Fitting a nanobody to the helices of ComR

A lone arginine stands out among the alanines and leucines of a mostly helical patch on ComR, an HTH-type transcriptional repressor from Burkholderiales. That protein is our target, and the binder is a nanobody of 121 residues. All structures here are computed rather than measured, so read every effect on binding as a prediction.

The target sequence, which may be one domain of the protein: MARPRNFDEATVTSQAAAVFGRLGYNAASIDDLVKATGLLRGSLYKAFGSKQHLFERVLAQALQPGWPARQEAVDLLIIALKELAPADAAITALCRAAVLETGAATARLLGERLLHPLDPPPKETPPCLSSN

The starting nanobody: QVQLVESGGGLVQAGGSLRLSCAASGFTSIPLAVYWYRQAPGKEREWVAAIILFSDITRYADSVKGRFTISRDNAKNTVYLQMNSLKPEDTAVYYCNVLSARSSKEVEDYWGQGTQVTVSA

This is the structural model for those sequences.
């Protein structure tokens, strides 16, 4: 059975999404992406052309319908807005469409996600109730 | 010079259909996305639909989902808004907005003059 190319690209895009989500766009290196995807550098360039074009595909996939409920998609939108949108025309188009879709809810959606690291840590391991 | 020409508006009875066109010419920059907006008398302009030209991603406002479809014809440099199951509350002037890239780092917005859509009860 022939190896499906669409499966490989979708998996690679998802793996790259995790890297960009964790490090941001500028801080993510080609070596980081090679390690995460398991592709050779040449294969990554052949498939996507550039780090910028890879991020464009990552963002487009993340912003599929239902994206406001997916934390990774919100994180990628924030990264795109901070690191790329003023200076990247294609990213600006994708971001504008996503923001228009969420309308008035956008500021709260993004703000809540940005503030999430300030939330109290998860509930501590509960004290043993049978300590008597 | 850059020209955006909306057409296809008119008067239609509720339940009817119209297809709006946004034809673009004279661009020296690369069109990236087309957005449809509408403005009813006495109301704020509101977004209706978008198409991202390099990926064919489409998005719709909740009020029009399932009734409106945005599409394009690259050979004619034209984007269409197919409006089905029209309601009186769809009555508005419809505008197309084209986001275009002057460079990888600079975008421009262009607006058409608008086309009137009137939906009678």
């Amino acid at each position: 059975m022939a190896r499906p190319r669409n499966f490989d690209e979708a998996t690679v895009t998802s793996q790259a999404a995790a890297v960009f989500g964790r490090l941001g766009y500028n801080a993510a290196s080609i070596d980081d992406l090679v390690k995460a995807t398991g592709l050779l550098r040449g294969s990554l360039y052949k498939a996507f052309g550039s780090k910028q074009h890879l991020f464009e595909r990552v963002l487009a996939q993340a912003l599929q319908p239902g994206w406001p409920a997916r934390q990774e998609a919100v994180d990628l939108l924030i990264i795109a807005l901070k690191e790329l949108a003023p200076a990247d025309a294609a990213i600006t188009a994708l971001c504008r469409a996503a923001v228009l879709e969420t309308g008035a809810a956008t500021a709260r959606l993004l703000g809540e996600r940005l503030l999430h690291p300030l939330d109290p840590p998860p509930k501590e391991t509960p004290p043993c109730l049978s300590s008597n | 010079q850059v020209q955006l020409v909306e057409s296809g508006g008119g008067l239609v009875q509720a339940g009817g259909s119209l297809r709006l066109s946004c034809a673009a010419s004279g661009f020296t920059s690369i069109p990236l996305a087309v957005y449809w907006y509408r403005q009813a008398p006495g109301k704020e302009r509101e977004w209706v639909a978008a198409i991202i030209l390099f990926s064919d991603i489409t998005r719709y406002a909740d009020s029009v989902k399932g009734r409106f479809t945005i599409s394009r014809d690259n050979a004619k440099n034209t984007v269409y808004l197919q409006m089905n199951s029209l309601k009186p509350e769809d009555t508005a002037v419809y505008y197309c907005n084209v986001l275009s890239a002057r460079s990888s780092k600079e975008v421009e917005d262009y607006w058409g003059q608008g086309t009137q859509v009137t939906v009678s009860a």

Residues are numbered sequentially along each chain, without an antibody numbering scheme. The starting design cannot be placed on the target with confidence. Each mutant is made from the best design so far, the baseline, and compared with it.

1. Q: What do Phe54Trp in CDR2 and Lys105Ala in CDR3 do together? A: The mutant ranks better and becomes the baseline. The nanobody now settles into a defined position, with Trp54 lying against the target's Glu56, Ala60, Ala90 and Leu94. Alanines leave shallow spaces on a helix surface, which a broad indole ring may cover well. The binder's Ala105 forms a backbone-to-backbone hydrogen bond with the target's Ala87. With two substitutions and no reliable earlier structure, we cannot yet divide the credit.

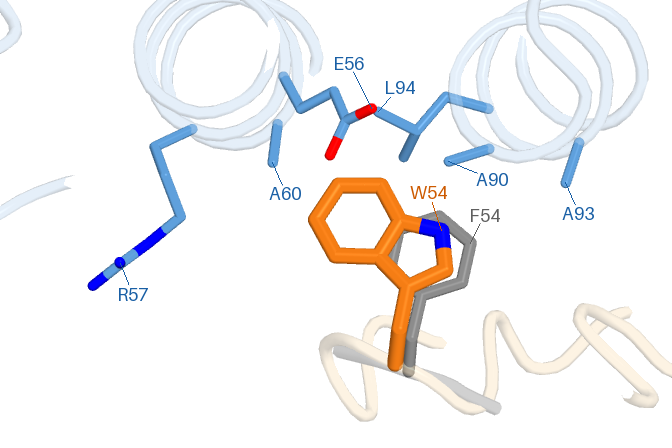
Phe54Trp near the target's Glu56, Ala60, Ala90 and Leu94, with the old side chain in gray, the new one in orange and target residues in blue. The close-ups each come from a single predicted structure, whose polar contacts are dashed; the discussion ignores those that don't recur across predictions.

2. Q: How does the nanobody take Ile57Val in CDR2 with Val107Ala in CDR3? A: It ranks far worse, and both substitutions are dropped. In the baseline, Ile57 rests on the target's Ala60 and Val107 on the target's Ala89. The mutant has no dependable placement, so its new contacts are unknown. Both changes remove carbon opposite a target side chain too short to make up the distance, but either could be responsible.

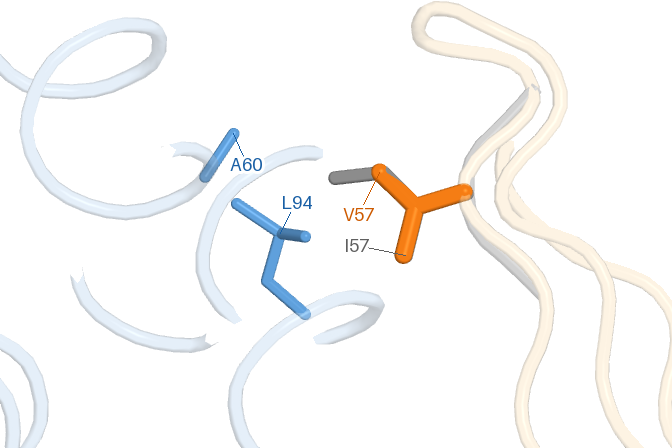
Ile57Val laid onto the baseline's pose, near the target's Ala60 and Leu94.

3. Q: What about Tyr35Phe in CDR1 with Ile52Val in CDR2? A: This pair is predicted to weaken binding greatly, so the baseline stays. Tyr35 had been hydrogen bonding to the backbone of the target's Ala93 while leaning on Arg96, Ala97 and Leu100. The binder's Ile52 had covered the target's Ala93 and Leu94. One substitution removes a hydroxyl and the other a methyl group, and the modelled complex becomes too uncertain to show which matters.

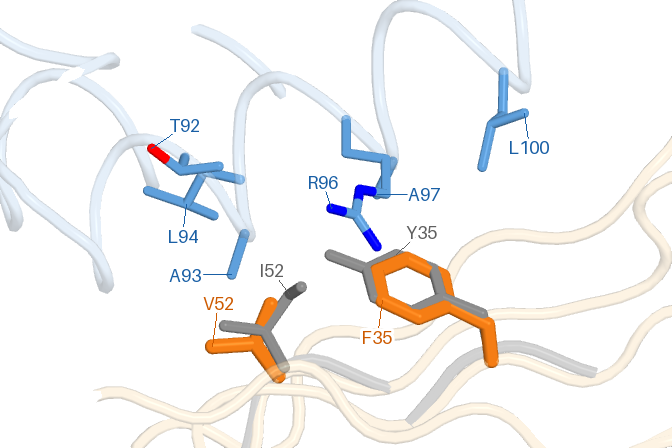
Tyr35Phe and Ile52Val laid onto the baseline's pose, near the target's Ala93, Leu94, Arg96, Ala97 and Leu100.

4. Q: What happens with Ala50Gly in CDR2 and Asp109Gly in CDR3? A: Predicted binding diminishes sharply, and neither is kept. The binder's Ala50 only grazes the target's Ala97, but Asp109 forms a salt bridge with the target's Arg96. Glycine cannot supply that negative charge, and the mutant finds no convincing position. The missing bridge is a plausible cause, although two new glycines could also loosen the backbone.

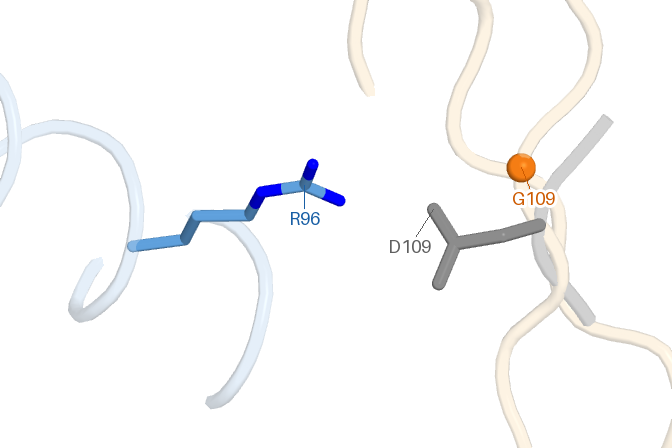
Asp109Gly beside the target's Arg96.

5. Q: How do Tyr35Phe and Val107Ala fare when paired with each other? A: They are predicted to strengthen binding, and both enter the baseline. Phe35 gives up the hydrogen bond to the target's Ala93, yet its ring still meets Arg96, Ala97 and Leu100. The binder's Ala107 still reaches the target's Ala89. Nearby, the binder's Ala105 trades its backbone bond with the target's Ala87 for one with Ala89, taking over from the binder's Ser104. The smaller side chains may let CDR3 seat differently. Both substitutions appeared in earlier losing pairs, a reminder that a pair's result is no verdict on each member.

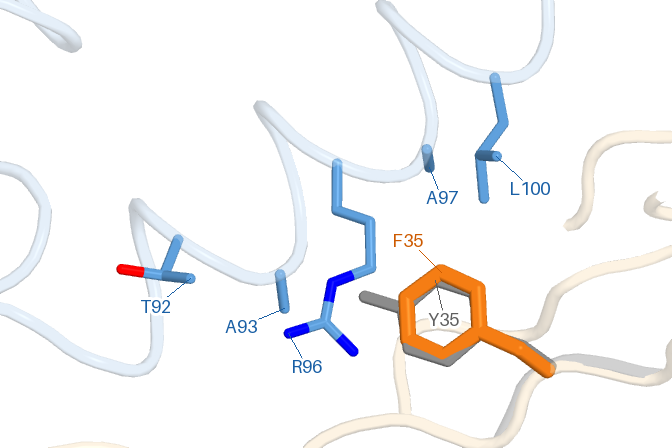
Tyr35Phe among the target's Thr92, Ala93, Arg96, Ala97 and Leu100.

6. Q: What follows from Ile52Thr and Arg59Ile, both in CDR2? A: The mutant ranks far worse and is set aside, with no reliable binding position. Ile52 had covered the target's Ala93, Leu94 and Ala97, a nonpolar surface that probably offers little to threonine's hydroxyl. The binder's Arg59 had formed a salt bridge with the target's Glu101 and a hydrogen bond to the backbone of Leu63. An isoleucine side chain can do neither. Each substitution has a reasonable chemical cost, and this mutant cannot separate them.

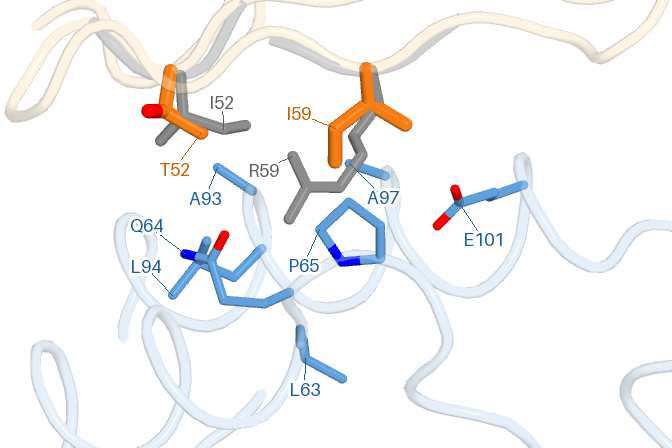
Arg59Ile and Ile52Thr laid onto the baseline's pose, near the target's Leu63, Ala93, Leu94, Ala97 and Glu101.

7. Q: What if Phe35Tyr and Trp54Phe restore the original aromatics? A: The design ranks worse, so Phe35 and Trp54 remain. Tyr35 recovers its hydrogen bond to the backbone of the target's Ala93 and keeps the ring contacts with Arg96, Ala97 and Leu100. The binder's Phe54 still touches the target's Ala90 and Leu94 but no longer reaches Glu56. The smaller ring may contribute to the loss. Whatever the split, an added hydrogen bond does not guarantee a better design.

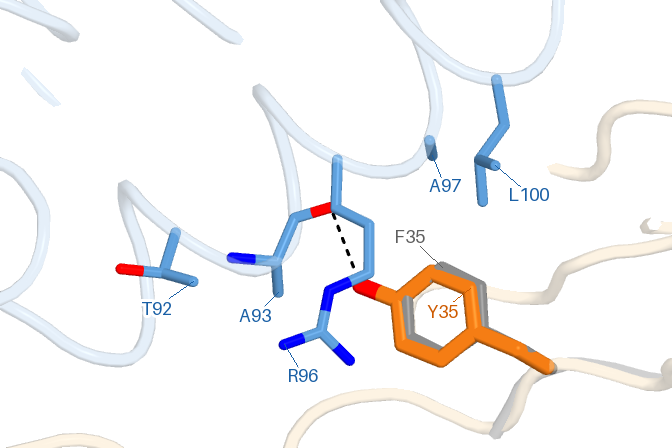
Phe35Tyr near the target's Ala93, Arg96, Ala97 and Leu100.

8. Q: What does Ser104Pro in CDR3 do alone? A: It is predicted to diminish binding greatly and is discarded. Ser104 has no lasting contact with the target in this baseline, yet the mutant cannot be placed confidently. Direct contacts do not explain this. Proline restricts the backbone and removes its amide hydrogen, so it may distort the loop next to the binder's Ala105, which bonds to the target's Ala89.

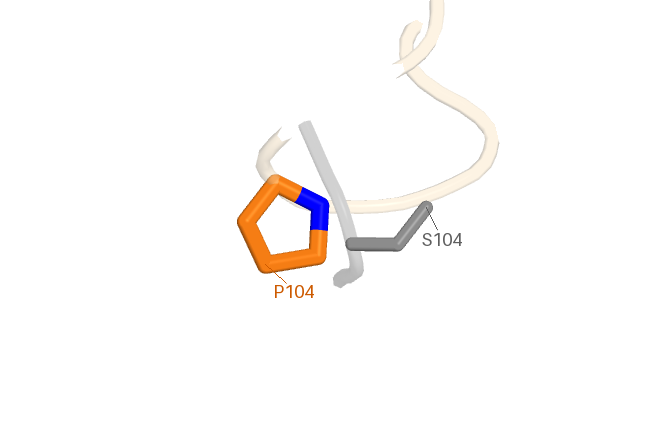
Ser104Pro laid onto the baseline's pose, with no target residue close enough to be drawn.

9. Q: What comes of Ile52Tyr with Trp54Ile in CDR2? A: The result ranks far worse, leaving the baseline unchanged. Tyr52 touches the target's Ala93 and Leu94 but loses Ala97. The binder's Ile54 only brushes the target's Glu56 and Ala90, and loses the contact that tryptophan made with Leu94. The nanobody shifts, and the backbone bond from its Ala105 to the target's Ala89 disappears. The aromatic and branched side chains have effectively traded places, and the surface appears to suit the earlier arrangement.

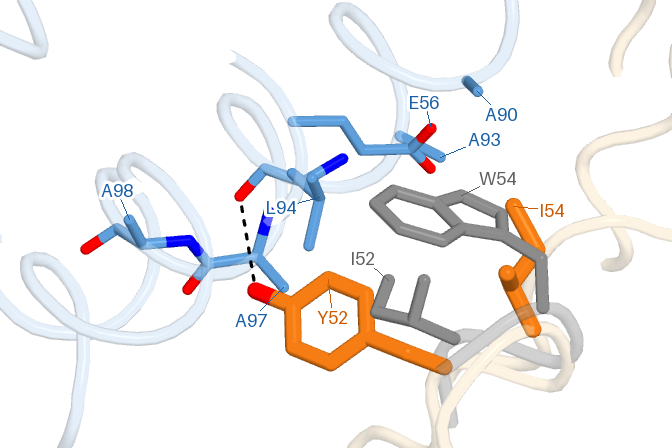
Ile52Tyr and Trp54Ile near the target's Glu56, Ala90, Ala93, Leu94 and Ala97.

10. Q: How about Arg102Lys in CDR3? A: Predicted binding weakens greatly, and arginine stays. The substitution keeps the positive charge, and Arg102 has no persistent contact with the target, but the mutant has no trustworthy placement. The interface contacts offer no explanation. Arginine might support the loop's shape, or the prediction may simply be sensitive to small changes.

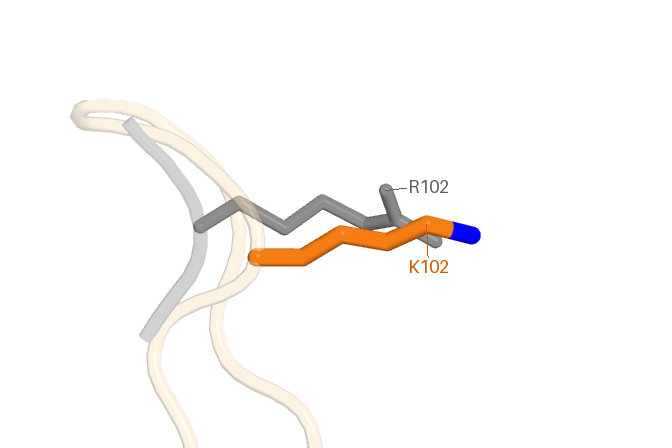
Arg102Lys laid onto the baseline's pose, with no target residue close enough to be drawn.

11. Q: What is the effect of Ala105Lys, which restores the starting residue in CDR3? A: Predicted binding is essentially unchanged, and the baseline keeps alanine. Lys105 makes the same backbone bond with the target's Ala89, while the binder's Leu99 picks up a contact with the target's Thr92. A bond between backbones needs no particular side chain, which probably explains the tolerance. This also points to Trp54 as the main source of the first mutant's gain, although the surrounding sequence has changed since then.

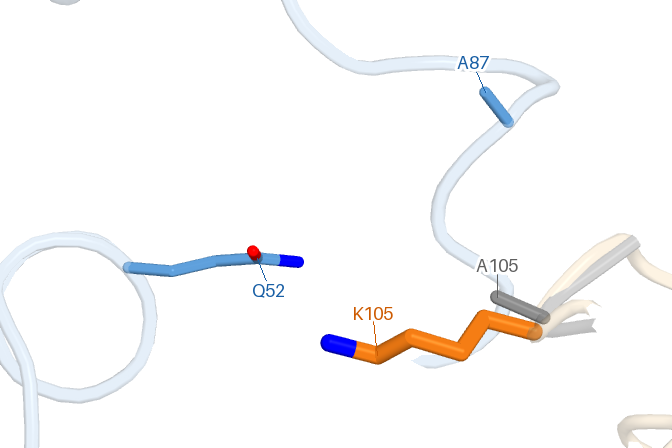
Ala105Lys near the target's Gln52 and Ala87.

12. Q: What does Phe35Tyr in CDR1 do by itself? A: It ranks far worse, so Phe35 is retained. Phenylalanine sits against the target's Arg96, Ala97 and Leu100, and adding the hydroxyl leaves no well-supported complex. A simple clash is unlikely to be the whole story, since Tyr35 fits and hydrogen bonds in mutants 1 and 7. The preference seems to depend on the rest of the nanobody. This sequence also equals mutant 2 without Ile57Val, so that earlier loss need not have come from position 57.

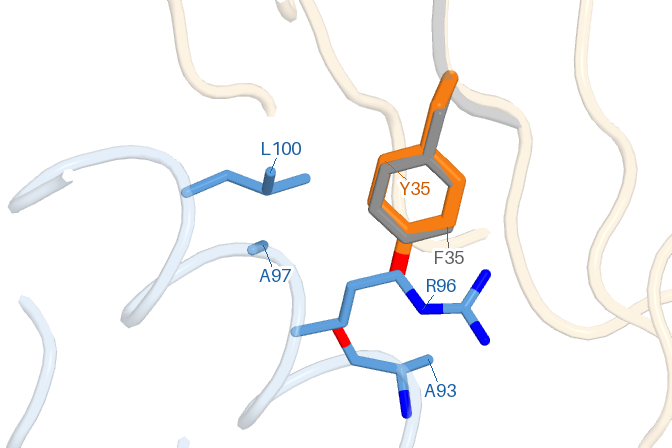
Phe35Tyr laid onto the baseline's pose, near the target's Ala93, Arg96, Ala97 and Leu100.

13. Q: How do Arg59Gly in CDR2 and Ala107Met in CDR3 perform? A: Together they are predicted to weaken binding severely, and neither carries forward. The model no longer settles on a position. Glycine removes the side chain that reached the target's Glu101 and the backbone of Leu63. Methionine adds length where the binder's Ala107 already meets the target's Ala89, and may crowd it. Both mutants lacking Arg59 fare badly, though each carries a second substitution.

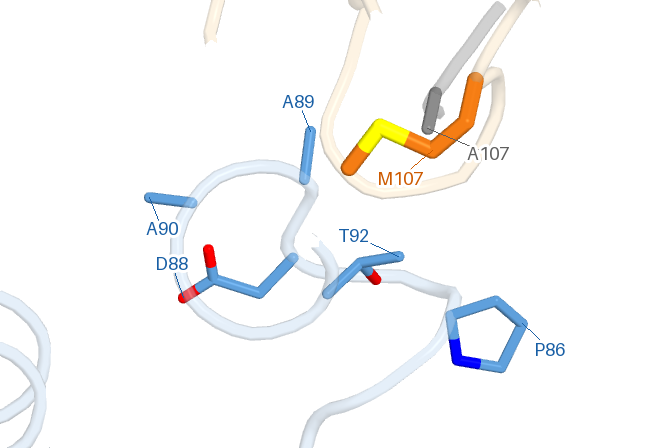
Ala107Met laid onto the baseline's pose, near the target's Pro86, Asp88, Ala89, Ala90 and Thr92.

14. Q: What does Ile30Pro in CDR1 do alone? A: It is predicted to boost binding and joins the baseline. Neither isoleucine nor proline makes steady contact with the target, so the gain has no direct explanation at this position. Proline may steady the loop that presents the binder's Leu32 and Phe35. Set beside Ser104Pro, it shows how much the effect of a proline depends on its location.

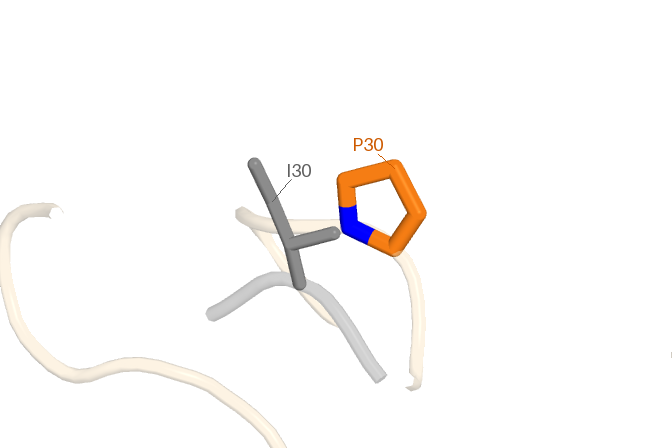
Ile30Pro, with no target residue close enough to be drawn.

15. Q: What happens with Leu32Lys in CDR1 and Leu99Trp in CDR3? A: The mutant ranks far worse, and both leucines stay. Lys32 keeps leucine's contact with the target's Ala89 and adds Ala90. The binder's Trp99 meets the target's Thr92 and Arg96, where leucine covered Ala89 and Ala93, and the binder's Tyr37 gains a hydrogen bond to Arg96. However, the binder's Arg59 lifts off the target's Ala97 and Ala98, and its Ala105 loses the backbone bond to Ala89. A charge beside alanines or a bulky ring on the helix could each disturb the fit.

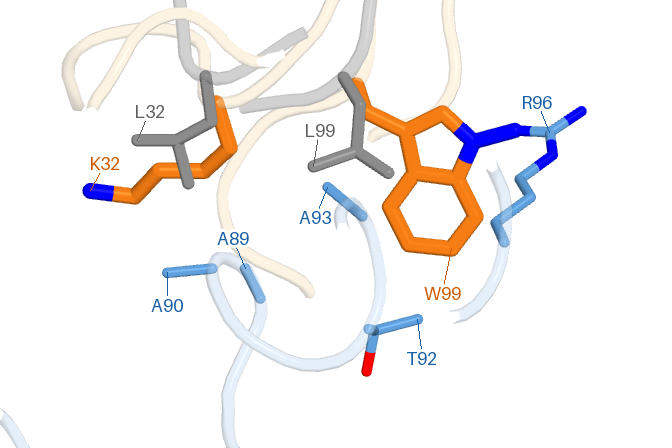
Leu99Trp and Leu32Lys near the target's Ala89, Ala90, Thr92, Ala93 and Arg96.

The best design overall is mutant 14, which carries Ile30Pro, Tyr35Phe, Phe54Trp, Lys105Ala and Val107Ala. It ranks far better than the start, and its predicted interface is moderately confident.

Its sequence: QVQLVESGGGLVQAGGSLRLSCAASGFTSPPLAVFWYRQAPGKEREWVAAIILWSDITRYADSVKGRFTISRDNAKNTVYLQMNSLKPEDTAVYYCNVLSARSSAEAEDYWGQGTQVTVSA

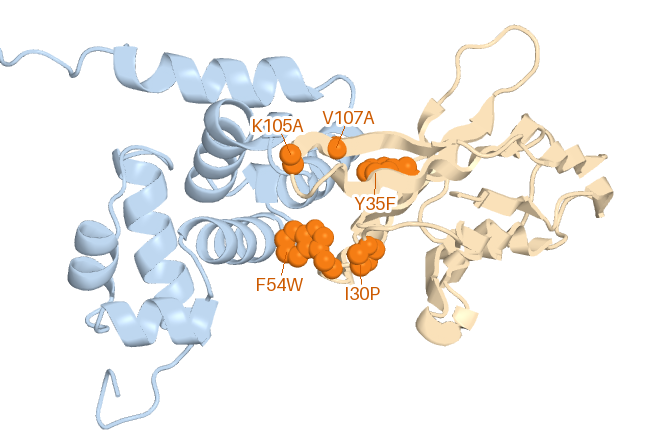
The whole final complex, with the target in pale blue, the binder in pale orange and side chains that differ from the start as orange spheres.

So what does ComR want? The predictions favor nonpolar cover along its helix from Ala89 to Leu100. The binder's Leu32, Leu99 and small Ala107 gather around the target's Ala89, its branched Ile52 covers Ala93, Leu94 and Ala97, and its Phe35 and framework Trp47 meet Leu100. A broad ring suits binder position 54, where tryptophan spans the target's Glu56, Ala60, Ala90 and Leu94 and hydrogen bonds to the backbone of Ala90. The binder's Ile57 adds cover at Ala60.

The models also favor polar partners for the target's charges: the binder's Asp109 and Asn97 for Arg96, and its Arg59 for Glu101. Binder position 105 works through its backbone and accepts alanine or lysine. Away from direct contact, the predictions favor proline at 30, arginine at 102 and serine at 104.

In this background, they argue against tyrosine at binder position 35, lysine at 102 and proline at 104, each tested alone. More tentatively, because the evidence comes from paired substitutions, they argue against replacing Ile52, shrinking Trp54, removing the charge of Arg59 or Asp109, or placing long or bulky side chains at 32, 99 and 107.